Fitting an antibody to the acidic helical face of a LysR-type domain

A surface rich in glutamate poses an awkward chemical problem. Its carboxylates are comfortable in water, and a binder that covers them must make up for the water it displaces while also fitting the alanines and leucines between them. The target here is an HTH LysR-type domain-containing protein, possibly just one domain of it, and the binder is an antibody Fv. All structures and outcomes below are computed, and none comes from an experiment.

Target: MPGGRLGPGKVQLLEAIGETGSISAAGRAMKMSYRRAWLLVDDLNRIFRAPLVEAQPGGAKGGGAHLTPLGREIVANYRAIEAKTLEAGAEEIEALRAAVSPTAPAREPGKKA

Starting Fv: VH: QVQLVQSGAEVKKPGSSVKVSCKASGGSISSNRTSWVRQAPGQGLEWMGWILPSKGMTNYAQKFQGRVIITADESSNTAYMELNSLKSEDTAVYYCAKRVYKAIYTFLNIRLELNYIWGQGTMVTVSS VL: DIVLTQTPLSLPVSLGDQASISCRSSQSLVDISRRESIHWYLQKPGQSPKLLIYKLSNRASGVPDRFSGSGSGTDFTLKISRVEAEDLGVYFCSQDLVWSPITFGAGTKLELK

Predicted structure:
């Protein structure tokens, strides 16, 4: 990975921007401050050979944002890798979950890959 | 889509052995467990064992321990079940069944959907 | 081994009835990861079993929403809200706890009165 790391949190932010059309709305969906979301977008836009997110001047509801073609490609590839990994490792994931102590705090199965 | 095609019906004498094949297509035999399950006429389902080829592991039901051998050939994408020292009570339909997982996306989330894919069954008749 | 006891073994119904099938395990399934080992199958005459409900309560792909699964501890239930002709056949519960022997209930034949 170039310079920085592309992790599930950054990909979730990109996906939320694509769905909501706004960095501030995406930040709210992920329960993060606008400043944190903006800094992550700025970081993502510097890591790759082209921007992943383009911000647009504000309209009646404030400024908008959208994924660039590269941004959409990065999200699609990350999600494809995630799906293949989960499917291929499903037996191991079930074995690991079955080894968890009954006295440990409960977690919802399948929410964390 | 994953499919399992089993070998044809067999008629066997008591004391002999049978080896049933289960060829997978649309997915690898290696990555997920394949079970063998039998059903005597008019009876319920009886698990015999499974194989997980990617880890070189098998597990056999106690009733069949010592009589059943489950193997897989990854190059032909085929699992096998061999049952030795056949008796008349071994007359049954023999099924292979494979676990299959599919990732399902929802907004900001991903989960695994499980399915079991069954072969068409292989009738084995043990009679003198 | 975990023994699964199904009741009733035969369930006569009229079309449109609600049907309920019980599966009781010989061991208490204390946490959710163990209860997710419970699955339900339908087998029609001359056919292979087909998965109906996986991991306690999830409908398999293509299964109508009139089917539901639930339960805890030792007691698990499959319900059919309105029986249709295509629902007739033998229902099996099973458990497939990771790395342990798989077991099946004896089956419940759903048939017309």
């Amino acid at each position: 990975m170039p310079g920085g790391r592309l992790g599930p949190g950054k990909v979730q932010l990109l996906e939320a921007i694509g769905e909501t059309g706004s960095i501030s709305a995406a930040g709210r969906a992920m329960k993060m401050s606008y400043r944190r979301a903006w800094l992550l977008v700025d970081d993502l836009n510097r890591i790759f050979r082209a921007p992943l997110v383009e911000a647009q001047p504000g309209g009646a509801k404030g400024g908008g944002a959208h994924l660039t073609p590269l941004g959409r490609e990065i999200v699609a590839n990350y999600r494809a890798i995630e799906a293949k990994t989960l499917e291929a490792g499903a037996e191991e994931i079930e074995a690991l979950r079955a080894a968890v102590s009954p006295t440990a705090p409960a977690r919802e199965p399948g929410k964390k890959a | 889509q994953v499919q399992l095609v089993q070998s044809g019906a067999e008629v066997k004498k008591p004391g002999s052995s049978v080896k049933v094949s289960c060829k997978a297509s649309g997915g690898s035999i290696s990555s997920n467990r394949t079970s063998w399950v039998r059903q005597a006429p008019g009876q319920g389902l009886e698990w015999m064992g499974w194989i997980l080829p990617s880890k070189g592991m098998t597990n056999y039901a106690q009733k069949f321990q010592g009589r059943v051998i489950i193997t897989a050939d990854e190059s032909s994408n085929t699992a096998y079940m061999e049952l030795n020292s056949l008796k008349s009570e071994d007359t049954a339909v023999y099924y292979c069944a494979k676990r299959v997982y599919k990732a399902i996306y929802t907004f900001l989330n991903i989960r695994l959907e499980l399915n079991y894919i069954w072969g068409q069954g292989t009738m084995v008749t043990v009679s003198s | 081994d975990i023994v699964l006891t199904q009741t009733p073994l035969s369930l006569p119904v009229s079309l449109g009835d609600q049907a309920s099938i019980s599966c009781r395990s010989s061991q208490s399934l204390v946490d959710i990861s163990r209860r997710e080992s419970i699955h339900w199958y339908l087998q029609k005459p001359g056919q292979s079993p087909k998965l109906l409900i996986y991991k306690l309560s999830n409908r398999a792909s293509g299964v109508p929403d009139r089917f539901s699964g639930s339960g805890s501890g030792t007691d698990f239930t499959l319900k059919i809200s309105r029986v249709e002709a295509e629902d007739l056949g033998v229902y099996f519960c099973s458990q497939d706890l990771v790395w342990s022997p798989i077991t099946f209930g004896a089956g419940t034949k759903l048939e017309l009165k």

Numbering runs sequentially along each chain rather than following an antibody scheme. Binder residues carry VH or VL, and residues without a chain label belong to the target. The site is mainly the helix running from R79 to A98, plus a second patch around Q12, A16 and E19. Each round makes one replacement in the reference, meaning the best design so far.

Round 1 tries VL D31→L, which scores level with the reference. The CDR-L1 aspartate only grazes P102, and leucine merely brushes S101. This edge position seems to offer little to either side chain, so the aspartate stays.

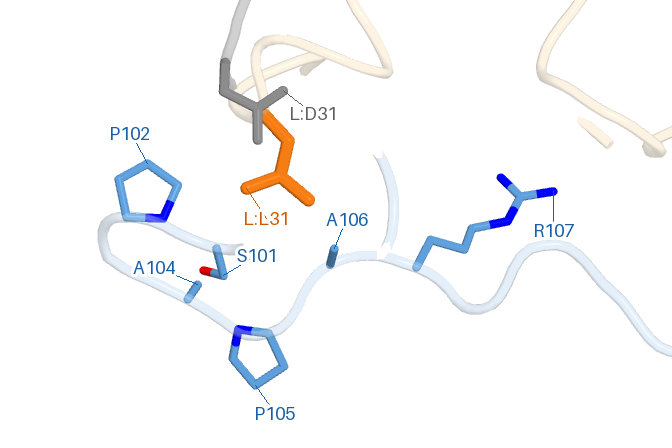
VL D31→L near target S101 and P102, with the old side chain in gray, the new one in orange and target residues in blue. Here and below, any dashes link polar atoms that lie close in one sampled model; only those that persist from model to model count as bonds in the text.

In round 2, VH R33→Y scores far below the reference. The CDR-H1 arginine lies against E91, forms a salt bridge with it and adds a backbone hydrogen bond. With tyrosine, no reliable pose emerges. A neutral, rigid ring probably cannot reproduce that pairing.

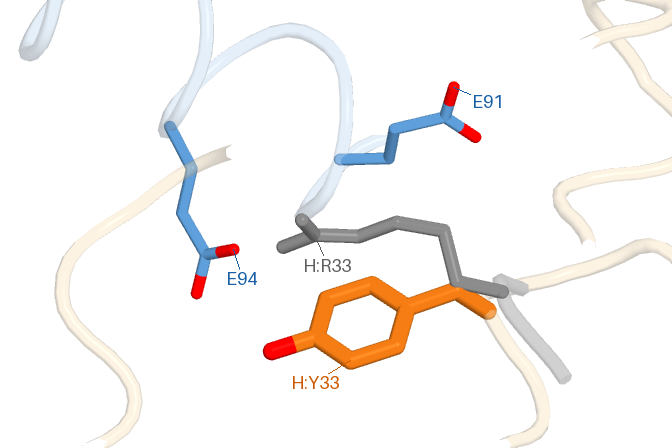
VH R33→Y with target E91 and E94.

VL K55→N, in round 3, scores below the reference. This CDR-L2 lysine forms a salt bridge with E94, whereas asparagine is shorter and uncharged. The variant's placement is uncertain, so the lost ion pair is only a likely explanation.

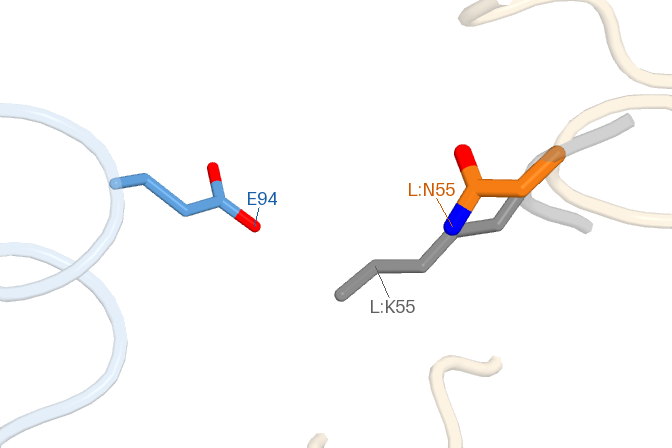
VL K55→N with target E94.

Round 4 brings VH F107→Y and scores about even. The CDR-H3 phenylalanine rests against A16 and E19, while tyrosine keeps only the E19 contact. The added hydroxyl finds no evident partner, and phenylalanine is retained.

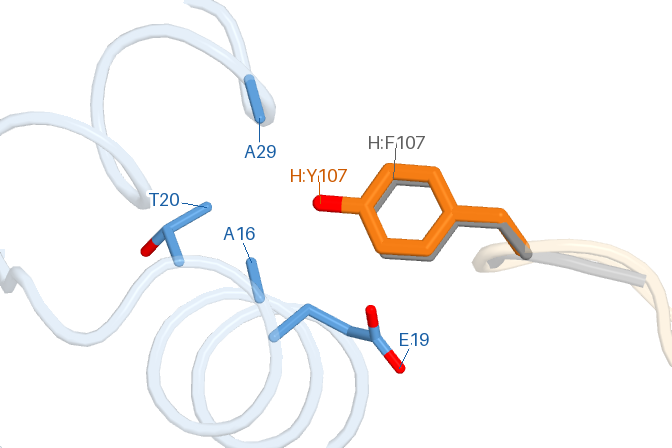
VH F107→Y with target A16, E19, T20 and A29.

With VH K55→R, round 5 scores above the reference. The CDR-H2 lysine both touches E92 and forms a salt bridge with it. Arginine keeps the bridge, and new contacts appear from VL V98 to E91 and from VL W99 to E92. Its broad guanidinium group may meet the carboxylate at a better angle. This variant becomes the reference.

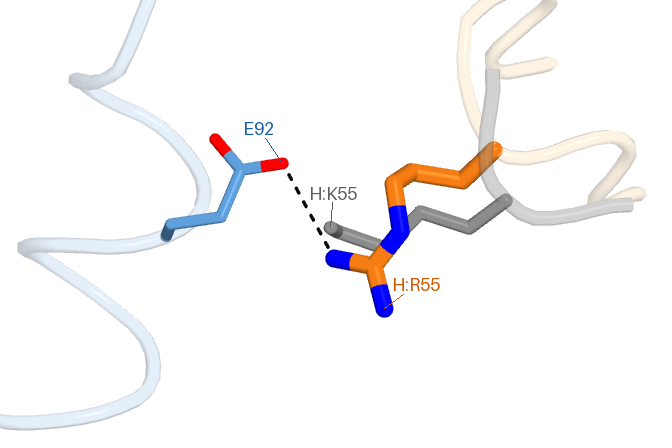
VH K55→R with target E92.

Round 6 makes VH R55→Q, which scores below the new reference. Glutamine still touches E92 and hydrogen bonds to it, but the salt bridge is gone. The new VL contacts also disappear, although VH Y101 picks up E91. A neutral hydrogen bond appears to be a poor substitute for arginine's charge, so arginine stays.

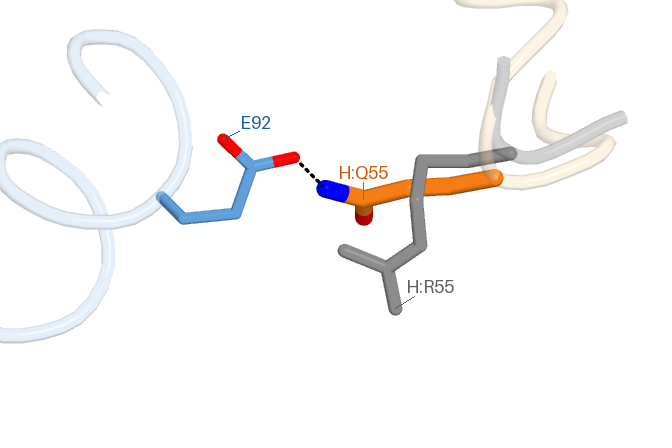
VH R55→Q with target E92.

VH Y101→R scores far below the reference in round 7. The CDR-H3 tyrosine lies across E87, A90 and E94 and hydrogen bonds to E94, while the arginine variant cannot be placed with confidence. Even among glutamates, a positive charge apparently cannot stand in for a ring that covers the helix and presents a hydroxyl.

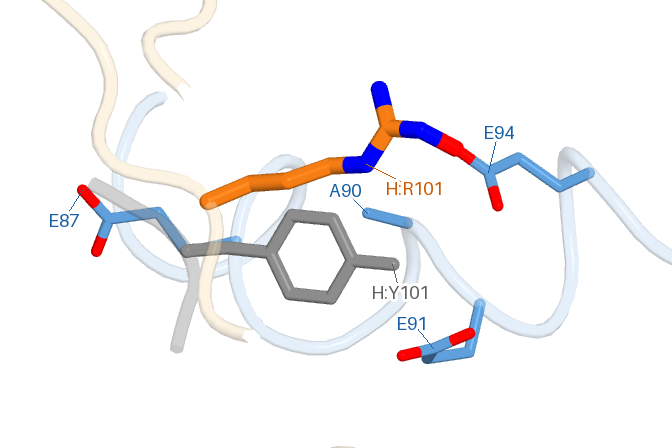
VH Y101→R with target E87, A90, E91 and E94.

In round 8, VH S31→L scores on a par with the reference. Serine and leucine both sit against A88 from CDR-H1. Elsewhere, VL K55 is no longer close to the similarly charged R97, but neither that nor the extra nonpolar bulk brings a net gain.

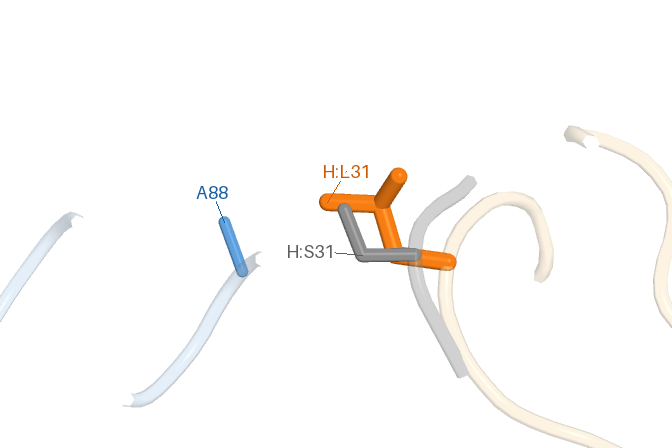
VH S31→L with target A88.

Round 9 tries VH S31→Y, and it too scores level. Tyrosine keeps the A88 contact, so the position seems to accept quite different sizes, and serine remains. The contacts from VL V98 to E91 and VL W99 to E92 vanish without evident cost, which suggests they were not the main benefit in round 5.

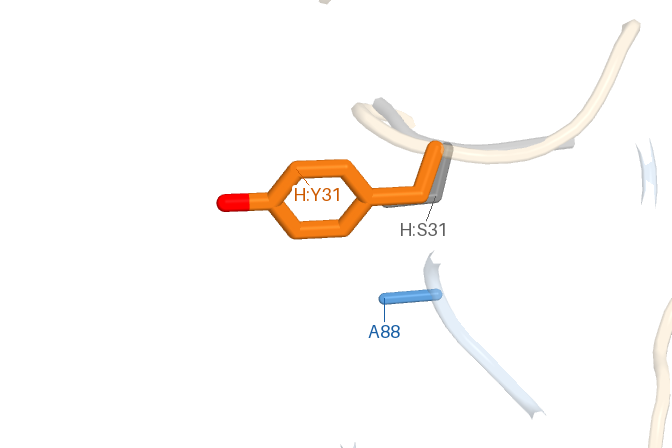
VH S31→Y with target A88.

For round 10 the replacement is VH R33→H, scoring far below the reference. As with tyrosine, there is no dependable pose. Histidine is shorter than arginine and mostly uncharged at neutral pH. Both results suggest that E91 needs reach and positive charge from this position.

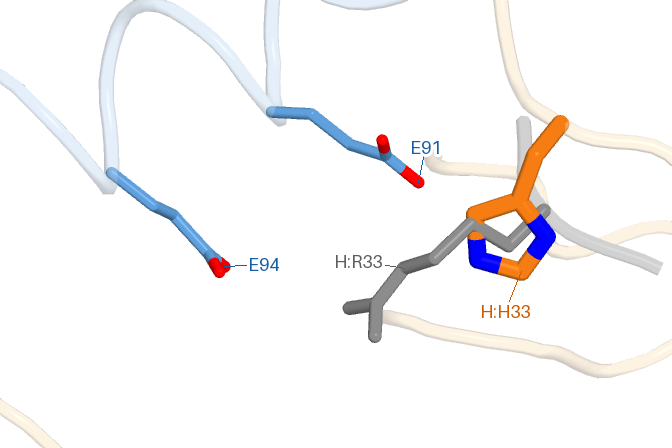
VH R33→H with target E91 and E94.

VH L108→G, in round 11, scores much the same as the reference. The CDR-H3 leucine contacts Q12 and makes a backbone hydrogen bond with it. Glycine scarcely reaches Q12, and VH F107 loses a contact with A29. These interactions seem to contribute little, though with nothing gained the leucine is kept.

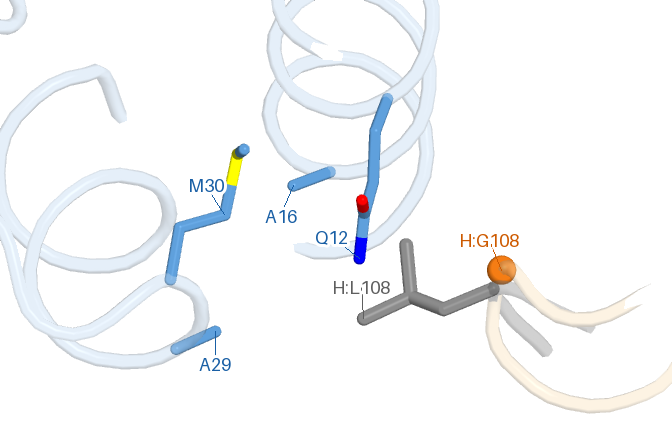
VH L108→G with target Q12, A16, A29 and M30.

Round 12 introduces VL S33→D and scores far below the reference. The CDR-L1 serine sits against A98, and aspartate leaves the pose unresolved. A carboxylate may be costly to bury against a methyl group, especially on an acidic helix. R97 is nearby but evidently does not compensate.

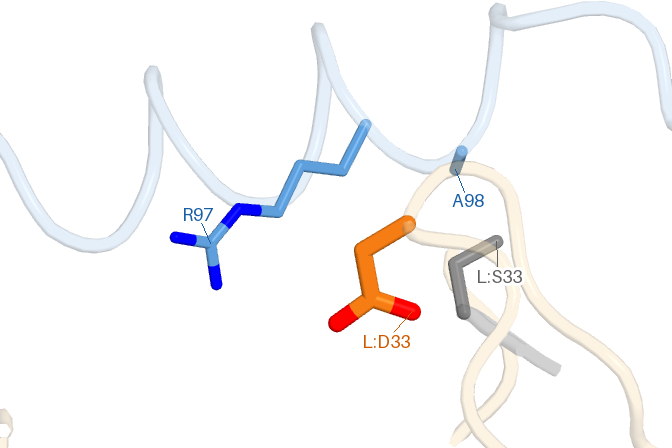
VL S33→D, laid onto the earlier design's pose, with target R97 and A98.

In round 13, VH R99→Y scores about level. This CDR-H3 arginine bridges both E91 and E94, whereas tyrosine only skims E91. VH Y101 trades its E94 interactions for contact with E91, and VL W99 gains a hydrogen bond to E91. That rearrangement may offset the lost charge, so a salt bridge in a model is not necessarily essential. Arginine is retained.

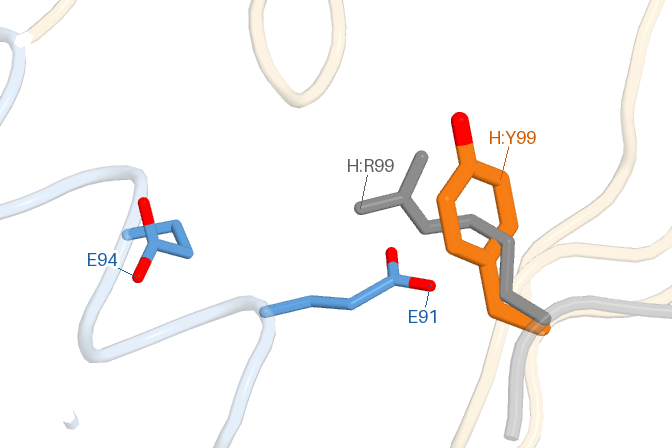
VH R99→Y with target E91 and E94.

With VH L112→F, round 14 scores far below the reference. The CDR-H3 leucine nestles against L86, E87 and A90, and phenylalanine yields no trustworthy pose. Both are hydrophobic, so shape is the likelier problem: a larger, flat ring may not fit where a branched side chain does.

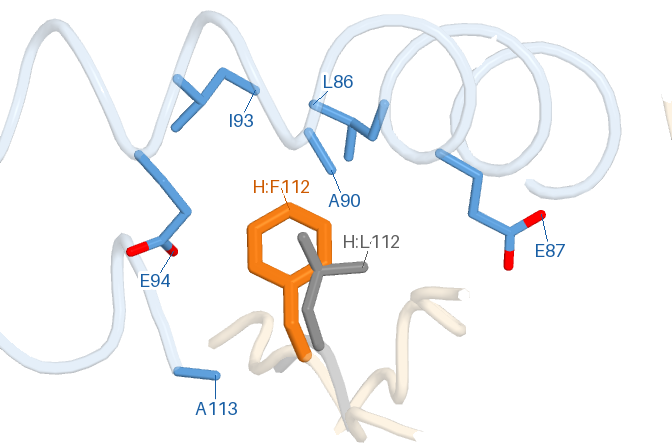
VH L112→F with target L86, E87, A90, I93 and E94.

Round 15 makes VH L52→K, which scores above the reference. The CDR-H2 leucine hardly touches E91, but lysine forms salt bridges with both E91 and E92. The pose shifts, letting VH N32 contact E91 and hydrogen bond to the E87 backbone. Meanwhile VH Y101 loses its packing against E94, VH L108 its hydrogen bond to Q12, and VH L112 its contact with E87. Putting a cation in place of an underused hydrophobe plausibly outweighs these losses, and the lysine is carried forward.

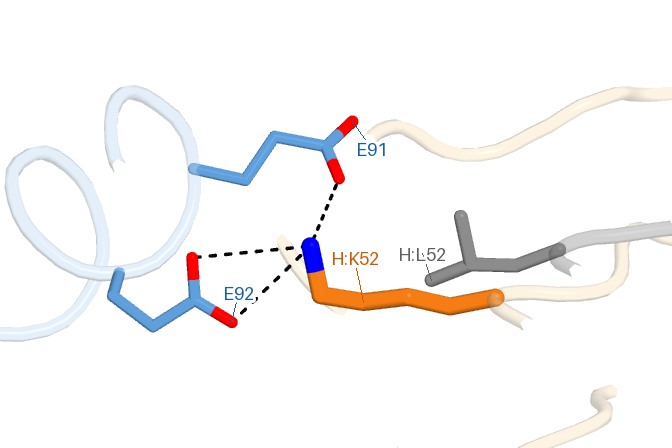
VH L52→K with target E91 and E92.

VH I110→K scores above that reference in round 16. The CDR-H3 isoleucine contacts E82 and L86. Lysine gives up L86 but still lies along E82 and adds a salt bridge, probably because its hydrocarbon stem can pack while its tip pairs with the acid. VH Y105 gains contact with E82 and loses its hydrogen bond to the R79 backbone, and VH L108 recovers its bond to Q12. The reference now includes this lysine.

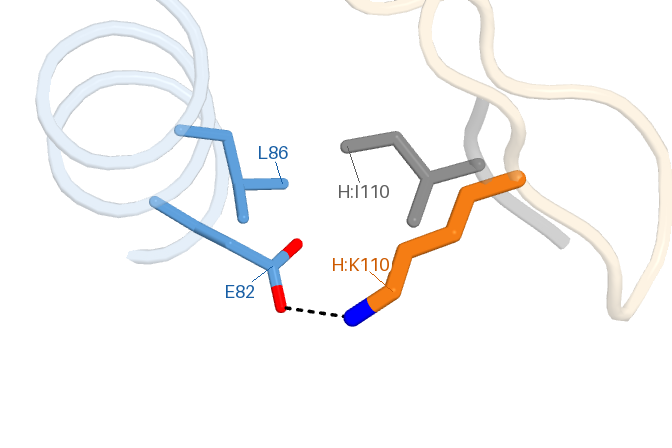
VH I110→K with target E82 and L86.

Round 17 tries VH R99→K and scores even with the reference. Lysine keeps the bridge to E94 but not the one to E91. VH K110 gains contact with L86, VL S33 leaves A98, and VL K55 moves near the like charge of R97. Together with the tyrosine result, this points to a tolerant position, and arginine stays.

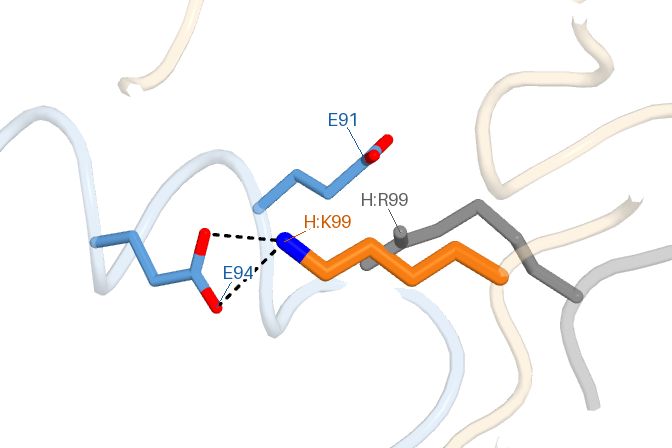
VH R99→K with target E91 and E94.

The best design overall is the one from round 16, carrying VH L52→K + VH K55→R + VH I110→K. It scores far above the starting Fv, and its interface is modelled with confidence.

Final Fv: VH: QVQLVQSGAEVKKPGSSVKVSCKASGGSISSNRTSWVRQAPGQGLEWMGWIKPSRGMTNYAQKFQGRVIITADESSNTAYMELNSLKSEDTAVYYCAKRVYKAIYTFLNKRLELNYIWGQGTMVTVSS VL: DIVLTQTPLSLPVSLGDQASISCRSSQSLVDISRRESIHWYLQKPGQSPKLLIYKLSNRASGVPDRFSGSGSGTDFTLKISRVEAEDLGVYFCSQDLVWSPITFGAGTKLELK

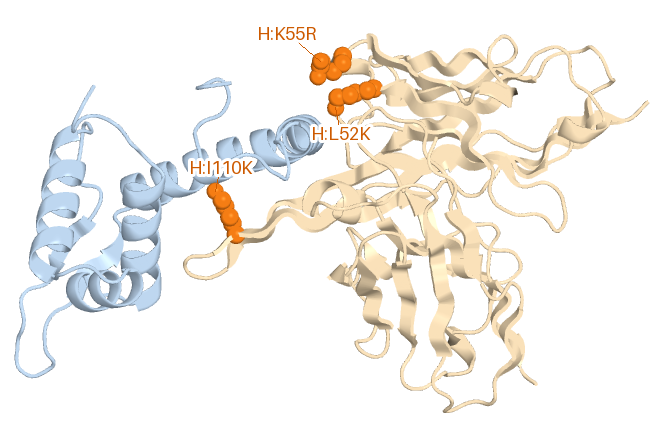
The whole final complex, with the target in pale blue, the binder in pale orange and the side chains that differ from the start as orange spheres.

For this target, the predictions favor long, positively charged side chains placed against particular glutamates: VH R33 on E91, VH K52 between E91 and E92, VH R55 on E92, VH K110 on E82 and VL K55 on E94. Alongside them, they favor an aromatic ring with a hydroxyl at VH 101, covering E87 and A90 and bonding to E94, and a compact aliphatic side chain at VH 112 against L86. VH 31, 99, 107 and 108 and VL 31 tolerate the replacements tried. VH A103, VH Y105, VL V98 and VL W99 also line the interface, but their importance is untested.

Predicted binding suffers from neutral side chains at VH 33, VH 55 or VL 55, an acid in place of the small serine at VL 33, and phenylalanine at VH 112. Arginine at VH 101 is also disfavored, so added charge is expected to help where it reaches a carboxylate without displacing a side chain whose shape already suits the helix.